The target, a gibberellin regulated protein from Synechococcales or one domain of it, has the sequence: MNRLTLVLVLLAAGCLASGTARAQDYDMFPSKAAAEQRAKELKCSGVFAMGKDWMPCQNFEAYQKAVSKEK

The starting binder is a 124-residue nanobody, numbered sequentially rather than by an antibody scheme: EVQLLESGGGEVQPGGSLRLSCAASGFTLSDYAMSWYRQAPGKQREWVSIIISSGATAYAESVKGRFTISRDNAKNTLYLQMSSLRAEDTAVYYCARPIGDSGIIYFDEDNQYWGQGTLVTVKP

This is the structural model for those sequences.
Amino acid sequence: MNRLTLVLVLLAAGCLASGTARAQDYDMFPSKAAAEQRAKELKCSGVFAMGKDWMPCQNFEAYQKAVSKEK
Amino acid sequence: EVQLLESGGGEVQPGGSLRLSCAASGFTLSDYAMSWYRQAPGKQREWVSIIISSGATAYAESVKGRFTISRDNAKNTLYLQMSSLRAEDTAVYYCARPIGDSGIIYFDEDNQYWGQGTLVTVKP
């Protein structure tokens, strides 16, 4: 019971961390402080609420402009 | 294959309403952030609204309070309900989905799948 058992254990642990499989939710943070840090990286100011999470910059339009410059 | 098909555009008088639809195929719409953009004649394409996987929404200031983004997961279709329409809302409207199935997704214009667009004309 080697690789198959290990894979099952990892998949169970991975299910708890499976939020990374949601490919559409970049730059959303559960804490305001994390979004503020991301805003510093993007060279924008402020944060705004998106559902239960926080995003960097004053609003989504400002965020889109900031992330476009980062690339 | 990812495909997006917009419909519901047309002519409308100021103050009128329209509902745009975006039929999605090749992916489960509710797993992705979905956006509406528009491009008026002679202008750059601009972001209008987004709905993320959780169902949270955001709007450009110019449309806030007048436009509503929504989705019907059973029909795999994104909607934009437009009301209190103005001449400056005249544009080709596009729906968009970020490129990428996992990992990092960018919400910028250069990394989107686009529909063909549907024309909305608000008479002067």
């Amino acid at each position: 019971m080697n690789r198959l058992t290990l894979v099952l254990v990892l998949l169970a642990a991975g299910c708890l961390a499976s939020g990374t499989a949601r490919a559409q939710d970049y730059d959303m943070f559960p804490s305001k402080a994390a979004a503020e840090q991301r805003a510093k990286e993007l060279k924008c100011s402020g944060v705004f609420a998106m559902g239960k999470d926080w995003m960097p910059c004053q609003n989504f339009e400002a965020y889109q402009k900031a992330v476009s410059k980062e690339k | 294959e990812v495909q997006l098909l917009e419909s519901g555009g047309g002519e409308v008088q100021p103050g009128g309403s329209l509902r745009l639809s975006c039929a999605a195929s090749g992916f489960t719409l509710s797993d992705y952030a979905m956006s509406w953009y528009r491009q008026a004649p002679g202008k750059q394409r601009e972001w209008v609204s987004i709905i993320i996987s959780s169902g949270a929404t955001a709007y450009a200031e110019s449309v806030k309070g007048r436009f509503t983004i929504s989705r019907d997961n059973a029909k795999n279709t994104l909607y934009l309900q437009m009301s209190s329409l103005r001449a400056e809302d005249t544009a080709v409207y596009y729906c968009a989905r970020p490129i990428g199935d996992s990992g990092i997704i960018y919400f910028d214009e250069d990394n989107q799948y686009w529909g063909q667009g549907t024309l909305v004309t608000v008479k002067p």

The site on the target comprises a helical face from F60 to S68, the strand residues M50 and M55, and a loop from R22 to M28. Initially, the binder's framework meets the helix, CDR2 covers target M50, and CDR3 touches both loop and helix. All structures and binding effects here are computed estimates that only experiment could confirm.

Round 1 introduces I52V, S53T and D108N. Binder I52 rests against target M28 and M50, S53 meets target Q24, and D108 forms a salt bridge with target K71. The model says the mutations strengthen the interface, and the variant becomes the working design. V52 keeps only M50, T53 has no stable partner and the salt bridge disappears, so these contacts do not explain the gain.

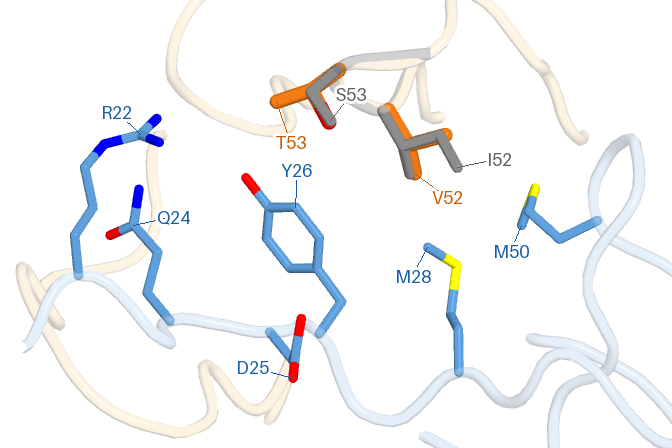
I52V and S53T near target Q24, M28 and M50, with old side chains gray, new ones orange and target residues blue. Here and below, any dashes link polar atoms that lie close in one sampled model; the discussion ignores those that don't recur across predictions.

Round 2 tries D31S, T53S and G103L. D31 grazes target Q24, T53 is unengaged, and G103 shares a backbone hydrogen bond with target D25. The mutant is classed as neutral in predicted affinity and is not retained. Neither serine finds a partner, while L103 lies against D25, perhaps trading a hydrogen bond for comparable packing.

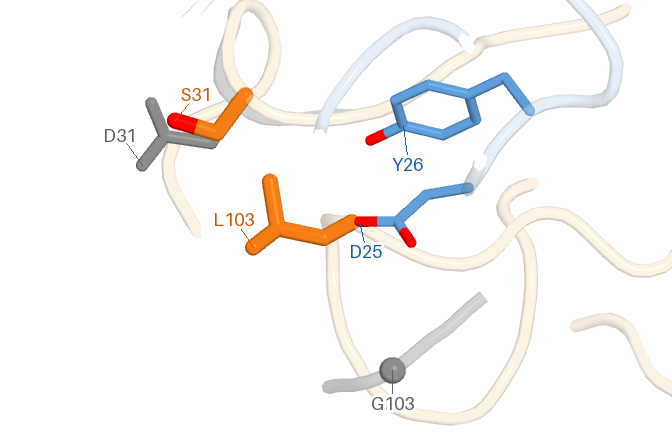
G103L and D31S with target D25 and Y26, the old binder overlaid on the new pose.

Round 3 combines V52Y, T57L and I104K. V52 contacts target M50, which T57 only brushes, and I104 meets target D27. The mutant should, by prediction, bind less avidly than the working design. Y52 reaches target D25, M28, M50, M55 and F60, L57 remains peripheral, and K104 merely skims target Y26. Broader contact at 52 may bring crowding, or fail to offset the packing lost at 104.

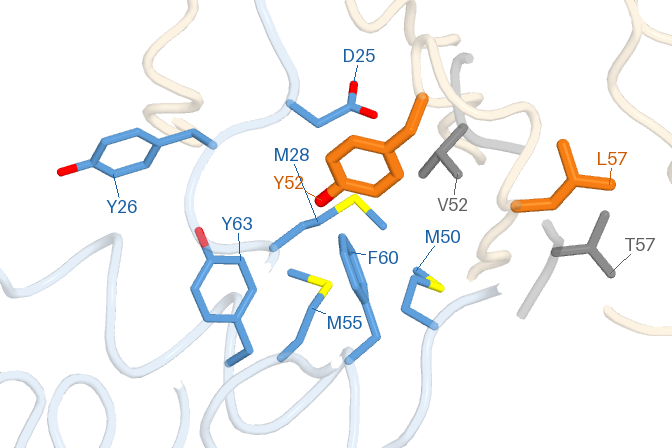
V52Y and T57L with target M28, M50, M55 and F60.

Round 4 makes V52Q alone, replacing the valine against target M50. Of the two, the working design is predicted to be by far the better binder. The variant cannot be placed reliably, but a longer, polar side chain plausibly suits this methionine surface less than a compact, hydrophobic one.

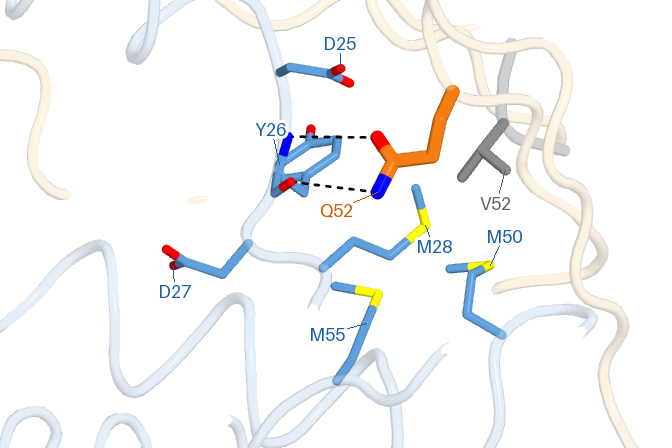
V52Q with target D25, M28, M50 and M55.

Round 5 tests I50Y, V52L and D101L. Binder I50 sits on target F60 and V52 on target M50, while D101 has no steady partner. Against the target, this set makes for a much worse binder in the model. No dependable pose emerges; enlarging two nearby interface residues may overfill the space.

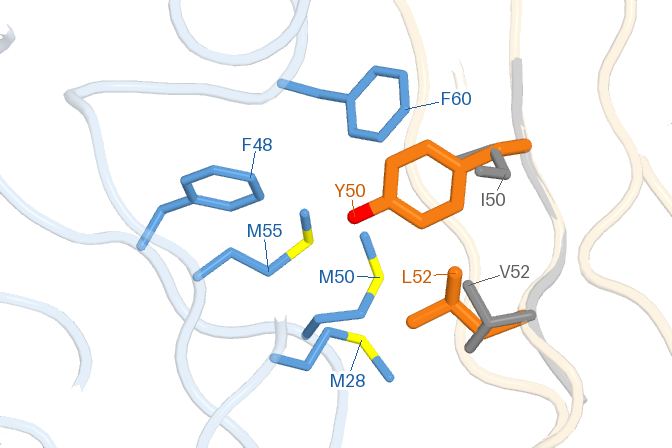
I50Y and V52L overlaid on the earlier pose, with target M50 and F60.

Round 6 brings I50Q, I105H and F107M. I50 touches target F60, and I105 meets target Y26 and the D25 backbone. F107 lies against target F60 and Y63, its backbone bonded to target Q64. The mutations are expected to lower affinity sharply. The binding mode is uncertain, though removing hydrophobic partners from the target's aromatic rings is a likely cost.

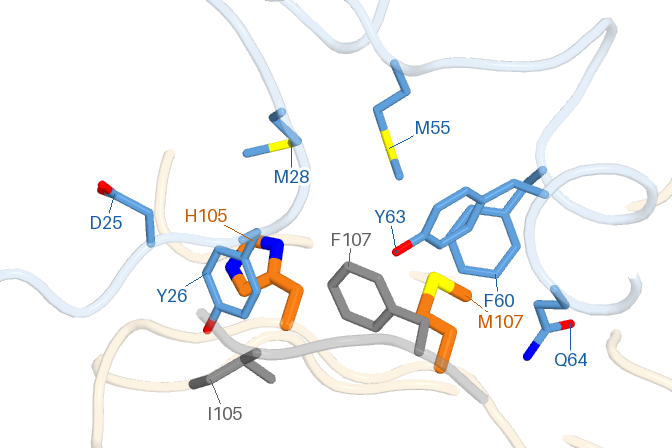
I105H and F107M overlaid on the earlier pose, with target Y26, F60 and Y63.

Round 7 applies V52F, A56Y and I105K. V52 and A56 share target M50, while I105 holds target D25 and Y26. The model says this combination weakens the interface. It yields no trustworthy geometry, but two added rings could crowd the methionine.

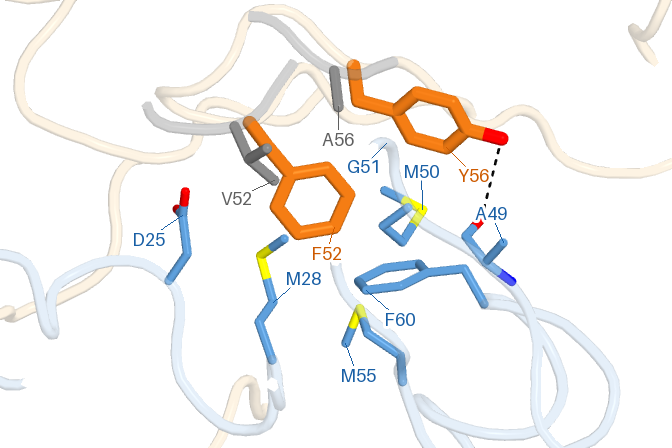
V52F and A56Y with target M28, M50 and G51.

Round 8 introduces Y32M, I50A and G103N. Y32 now lacks a stable contact, I50 covers target F60, and G103 bonds to the target D25 backbone. The predicted classification is strongly affinity-reducing. With the pose unresolved, one possible cause is that alanine is too short to cover F60.

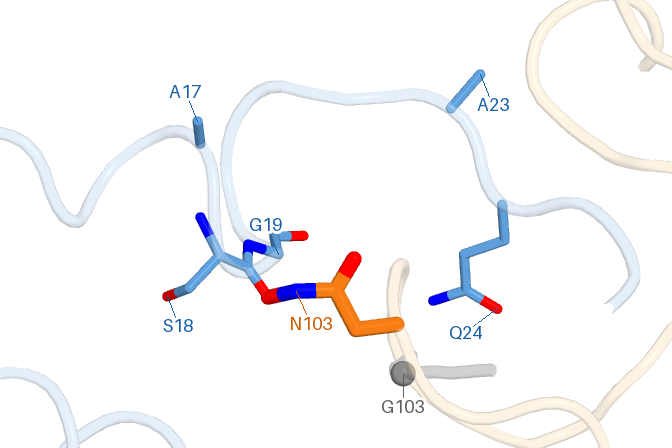
G103N with target G19, A23 and Q24.

Round 9 tries V52E, D101Y and I104R, where V52 meets target M50, D101 is unengaged and I104 meets target D27. As modelled, the mutant should bind less avidly than the working design. Its placement is doubtful, although stripping water from a glutamate beside methionine would probably be costly.

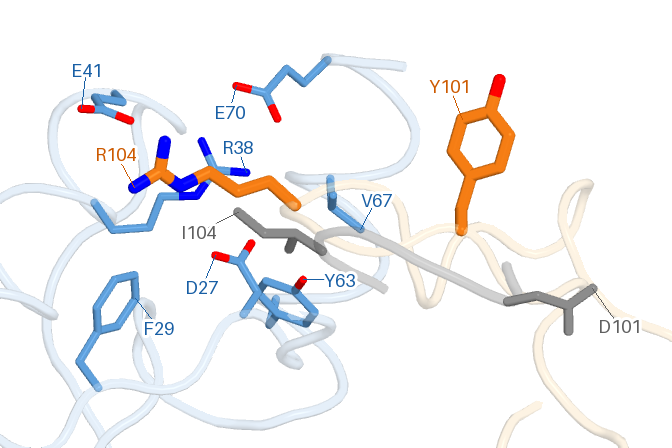
I104R and D101Y overlaid on the earlier pose, with target D27, F29 and Y63.

Round 10 combines A56L, D101Y and I104L. A56 adjoins target M50, I104 adjoins target D27, and D101 has no regular partner. Between variant and working design, the better predicted binder is the working design. No convincing pose is available to explain why, but staying hydrophobic at 56 and 104 seems no guarantee of fit.

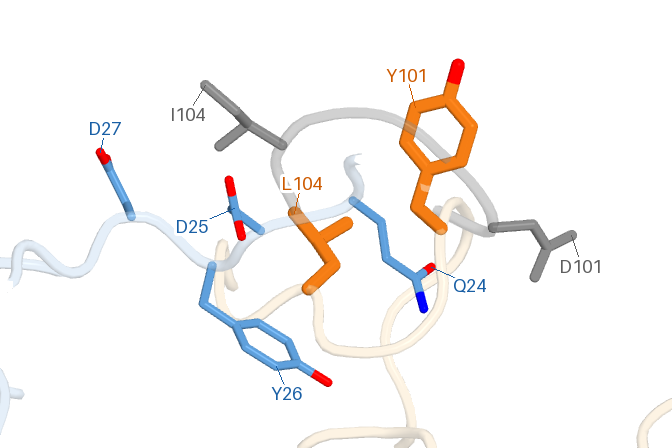
I104L and D101Y overlaid on the earlier pose, with target D25, Y26 and D27.

Round 11 makes P98Y, replacing a CDR3 proline with no lasting target contact. This makes for a far better predicted binder, which becomes the working design. Y98 hydrogen-bonds to target Q64, and the pose shifts. Binder W47 leaves Q64, V52 gains target D25, and target Y26 acquires packing from I104 and a backbone hydrogen bond with I105. The benefit belongs to this one mutation and may arise largely from reseating the binder against the target loop.

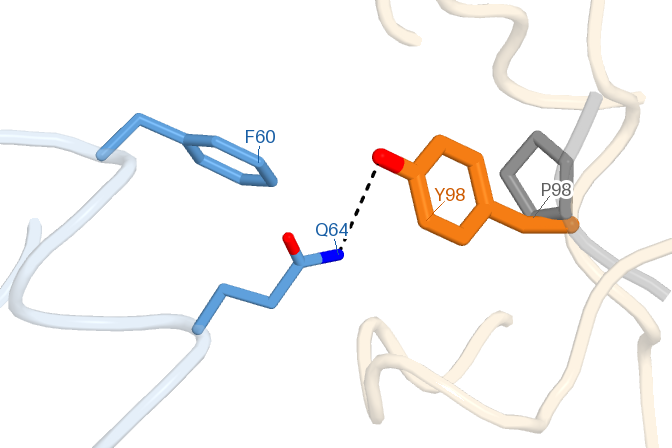
P98Y with target F60 and Q64.

Round 12 tests V52E, A58L and E109Q. V52 now contacts target D25, M28 and M50, and A58 also meets M50. E109 rests on target Q64, its backbone bonded to target S68. The mutations are expected to lower affinity greatly. L58 adds target F48 and F60, but Q109 only grazes S68. In a shifted pose, E52 and T53 both lose D25, although binder A33 and I105 gain bonds to the loop. Repulsion between E52 and D25 may contribute.

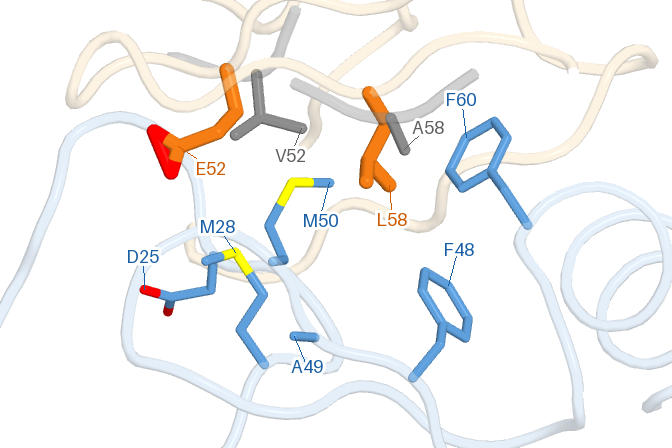
V52E and A58L with target D25, M28, F48 and M50.

Round 13 brings S54Y, T57L and I105M. S54 brushes target D25 and M28, and T57 brushes target M50. I105 touches target A23 and pairs with the backbone of target Q24 and Y26. The model says the interface weakens markedly. Y54 gains hydrogen bonds to target M50 and D53, but M105 pairs with target D27 instead, and F107 loses its bond to target Q64. The altered backbone pairing probably outweighs the additions.

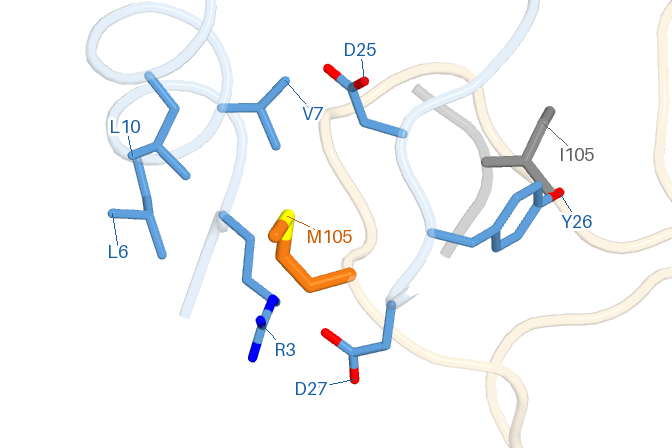
I105M with target D25, Y26 and D27, the old binder overlaid on the new pose.

Round 14 applies S30E, V52Y and T57E. S30 is unengaged, V52 sits among target D25, M28 and M50, and T57 skims M50. The mutant is classed as greatly reducing computed affinity. Its orientation is unreliable, but the result again suggests that a ring fits poorly at 52.

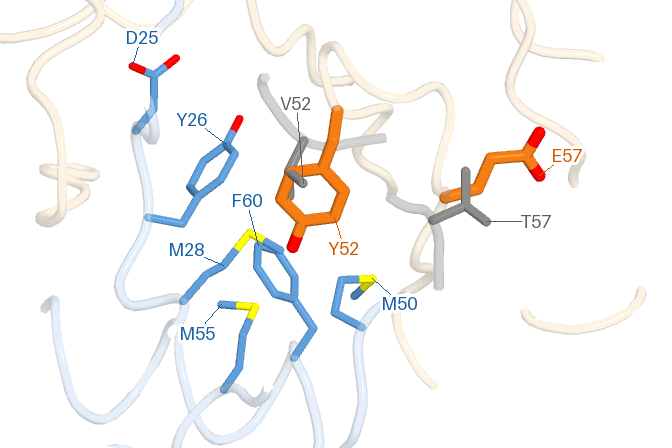
V52Y and T57E with target D25, M28 and M50.

Round 15 tries A58G, I105L and Y106P. A58 touches target M50, I105 pairs with the target loop, and Y106 leans on target Y26. By prediction, the mutant should bind far less avidly. G58 and L105 keep only glancing contacts, P106 meets target V67, and binder I104, N108 and E109 all lose interactions. Proline's constrained backbone, or the loss of β-branching at 105, may distort CDR3.

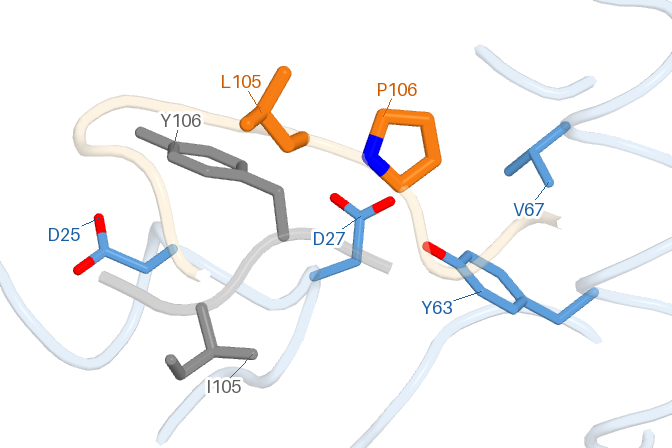
I105L and Y106P with target D25, Y63 and V67, the old binder overlaid on the new pose.

Round 16 combines G100R, S102G and I105V. Only I105 has steady contacts, with target A23 and the backbone of target Q24 and Y26. Of the two designs, the better predicted binder is the variant, which is carried forward. R100 takes over A23, G102 stays unengaged, and V105 preserves both backbone bonds, perhaps because valine, like isoleucine, is β-branched and favors an extended chain. Y98 loses its bond to target Q64, suggesting that this bond is dispensable.

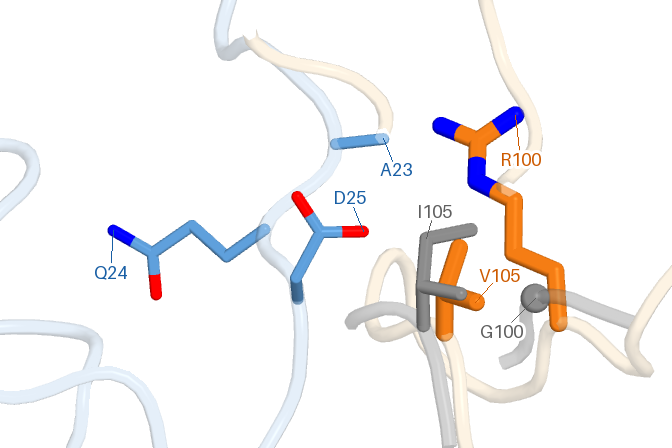
I105V and G100R with target A23, Q24 and D25.

Round 17 introduces I104V, Y106H and E109N. I104 and Y106 both contact target Y26, while E109 engages target Q64 and S68. Against the target, these mutations make for a worse predicted binder. The contacts persist and N109 even adds a hydrogen bond to S68, leaving the decline unexplained.

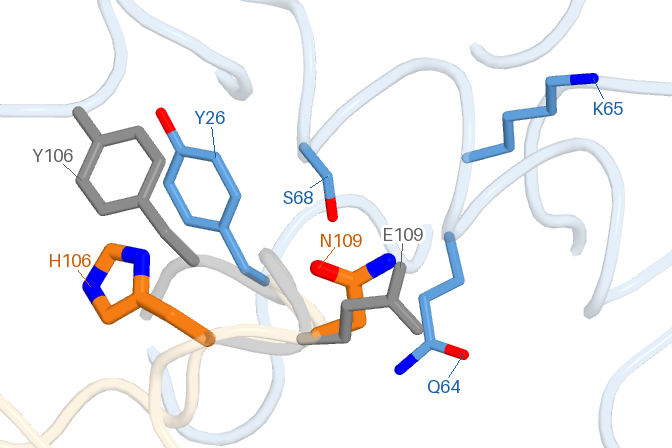
E109N and Y106H with target Y26, Q64 and S68.

The best design overall comes from round 16 and is predicted, with a confidently modelled interface, to bind far better than the start. It carries I52V, S53T, P98Y, G100R, S102G, I105V and D108N: EVQLLESGGGEVQPGGSLRLSCAASGFTLSDYAMSWYRQAPGKQREWVSIIVTSGATAYAESVKGRFTISRDNAKNTLYLQMSSLRAEDTAVYYCARYIRDGGIVYFNEDNQYWGQGTLVTVKP

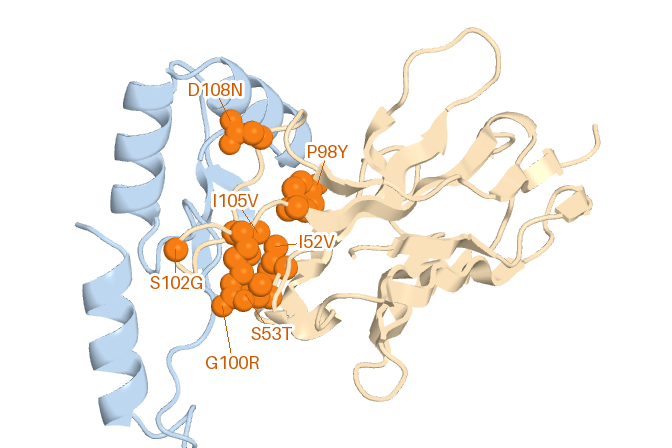
The final complex, with the target pale blue, the binder pale orange and mutated side chains as orange spheres.

The predictions favor a hydrophobic center bordered by hydrogen bonds. Binder W47, I50 and F107 cover target F60, with F107 also reaching target Y26, M55 and Y63, while the small side chains of V52, A56 and A58 accommodate target M50. At the target loop, binder T53 bonds to A23 and D25, I104 and Y106 lie against Y26, and G103 and V105 supply backbone pairing, which seems to suit a β-branched residue at 105. Binder Y37, N108 and E109 hydrogen-bond to the helix.

The firmest preferences, each isolated by a single mutation, are tyrosine over proline at 98 and valine over glutamine at 52. More tentatively, the combined mutations argue against bulk or charge at 52, enlarging A56, replacing I50 or F107, and disturbing the CDR3 backbone around 105 and 106. Extra contacts appear to be worth little when they displace that pairing.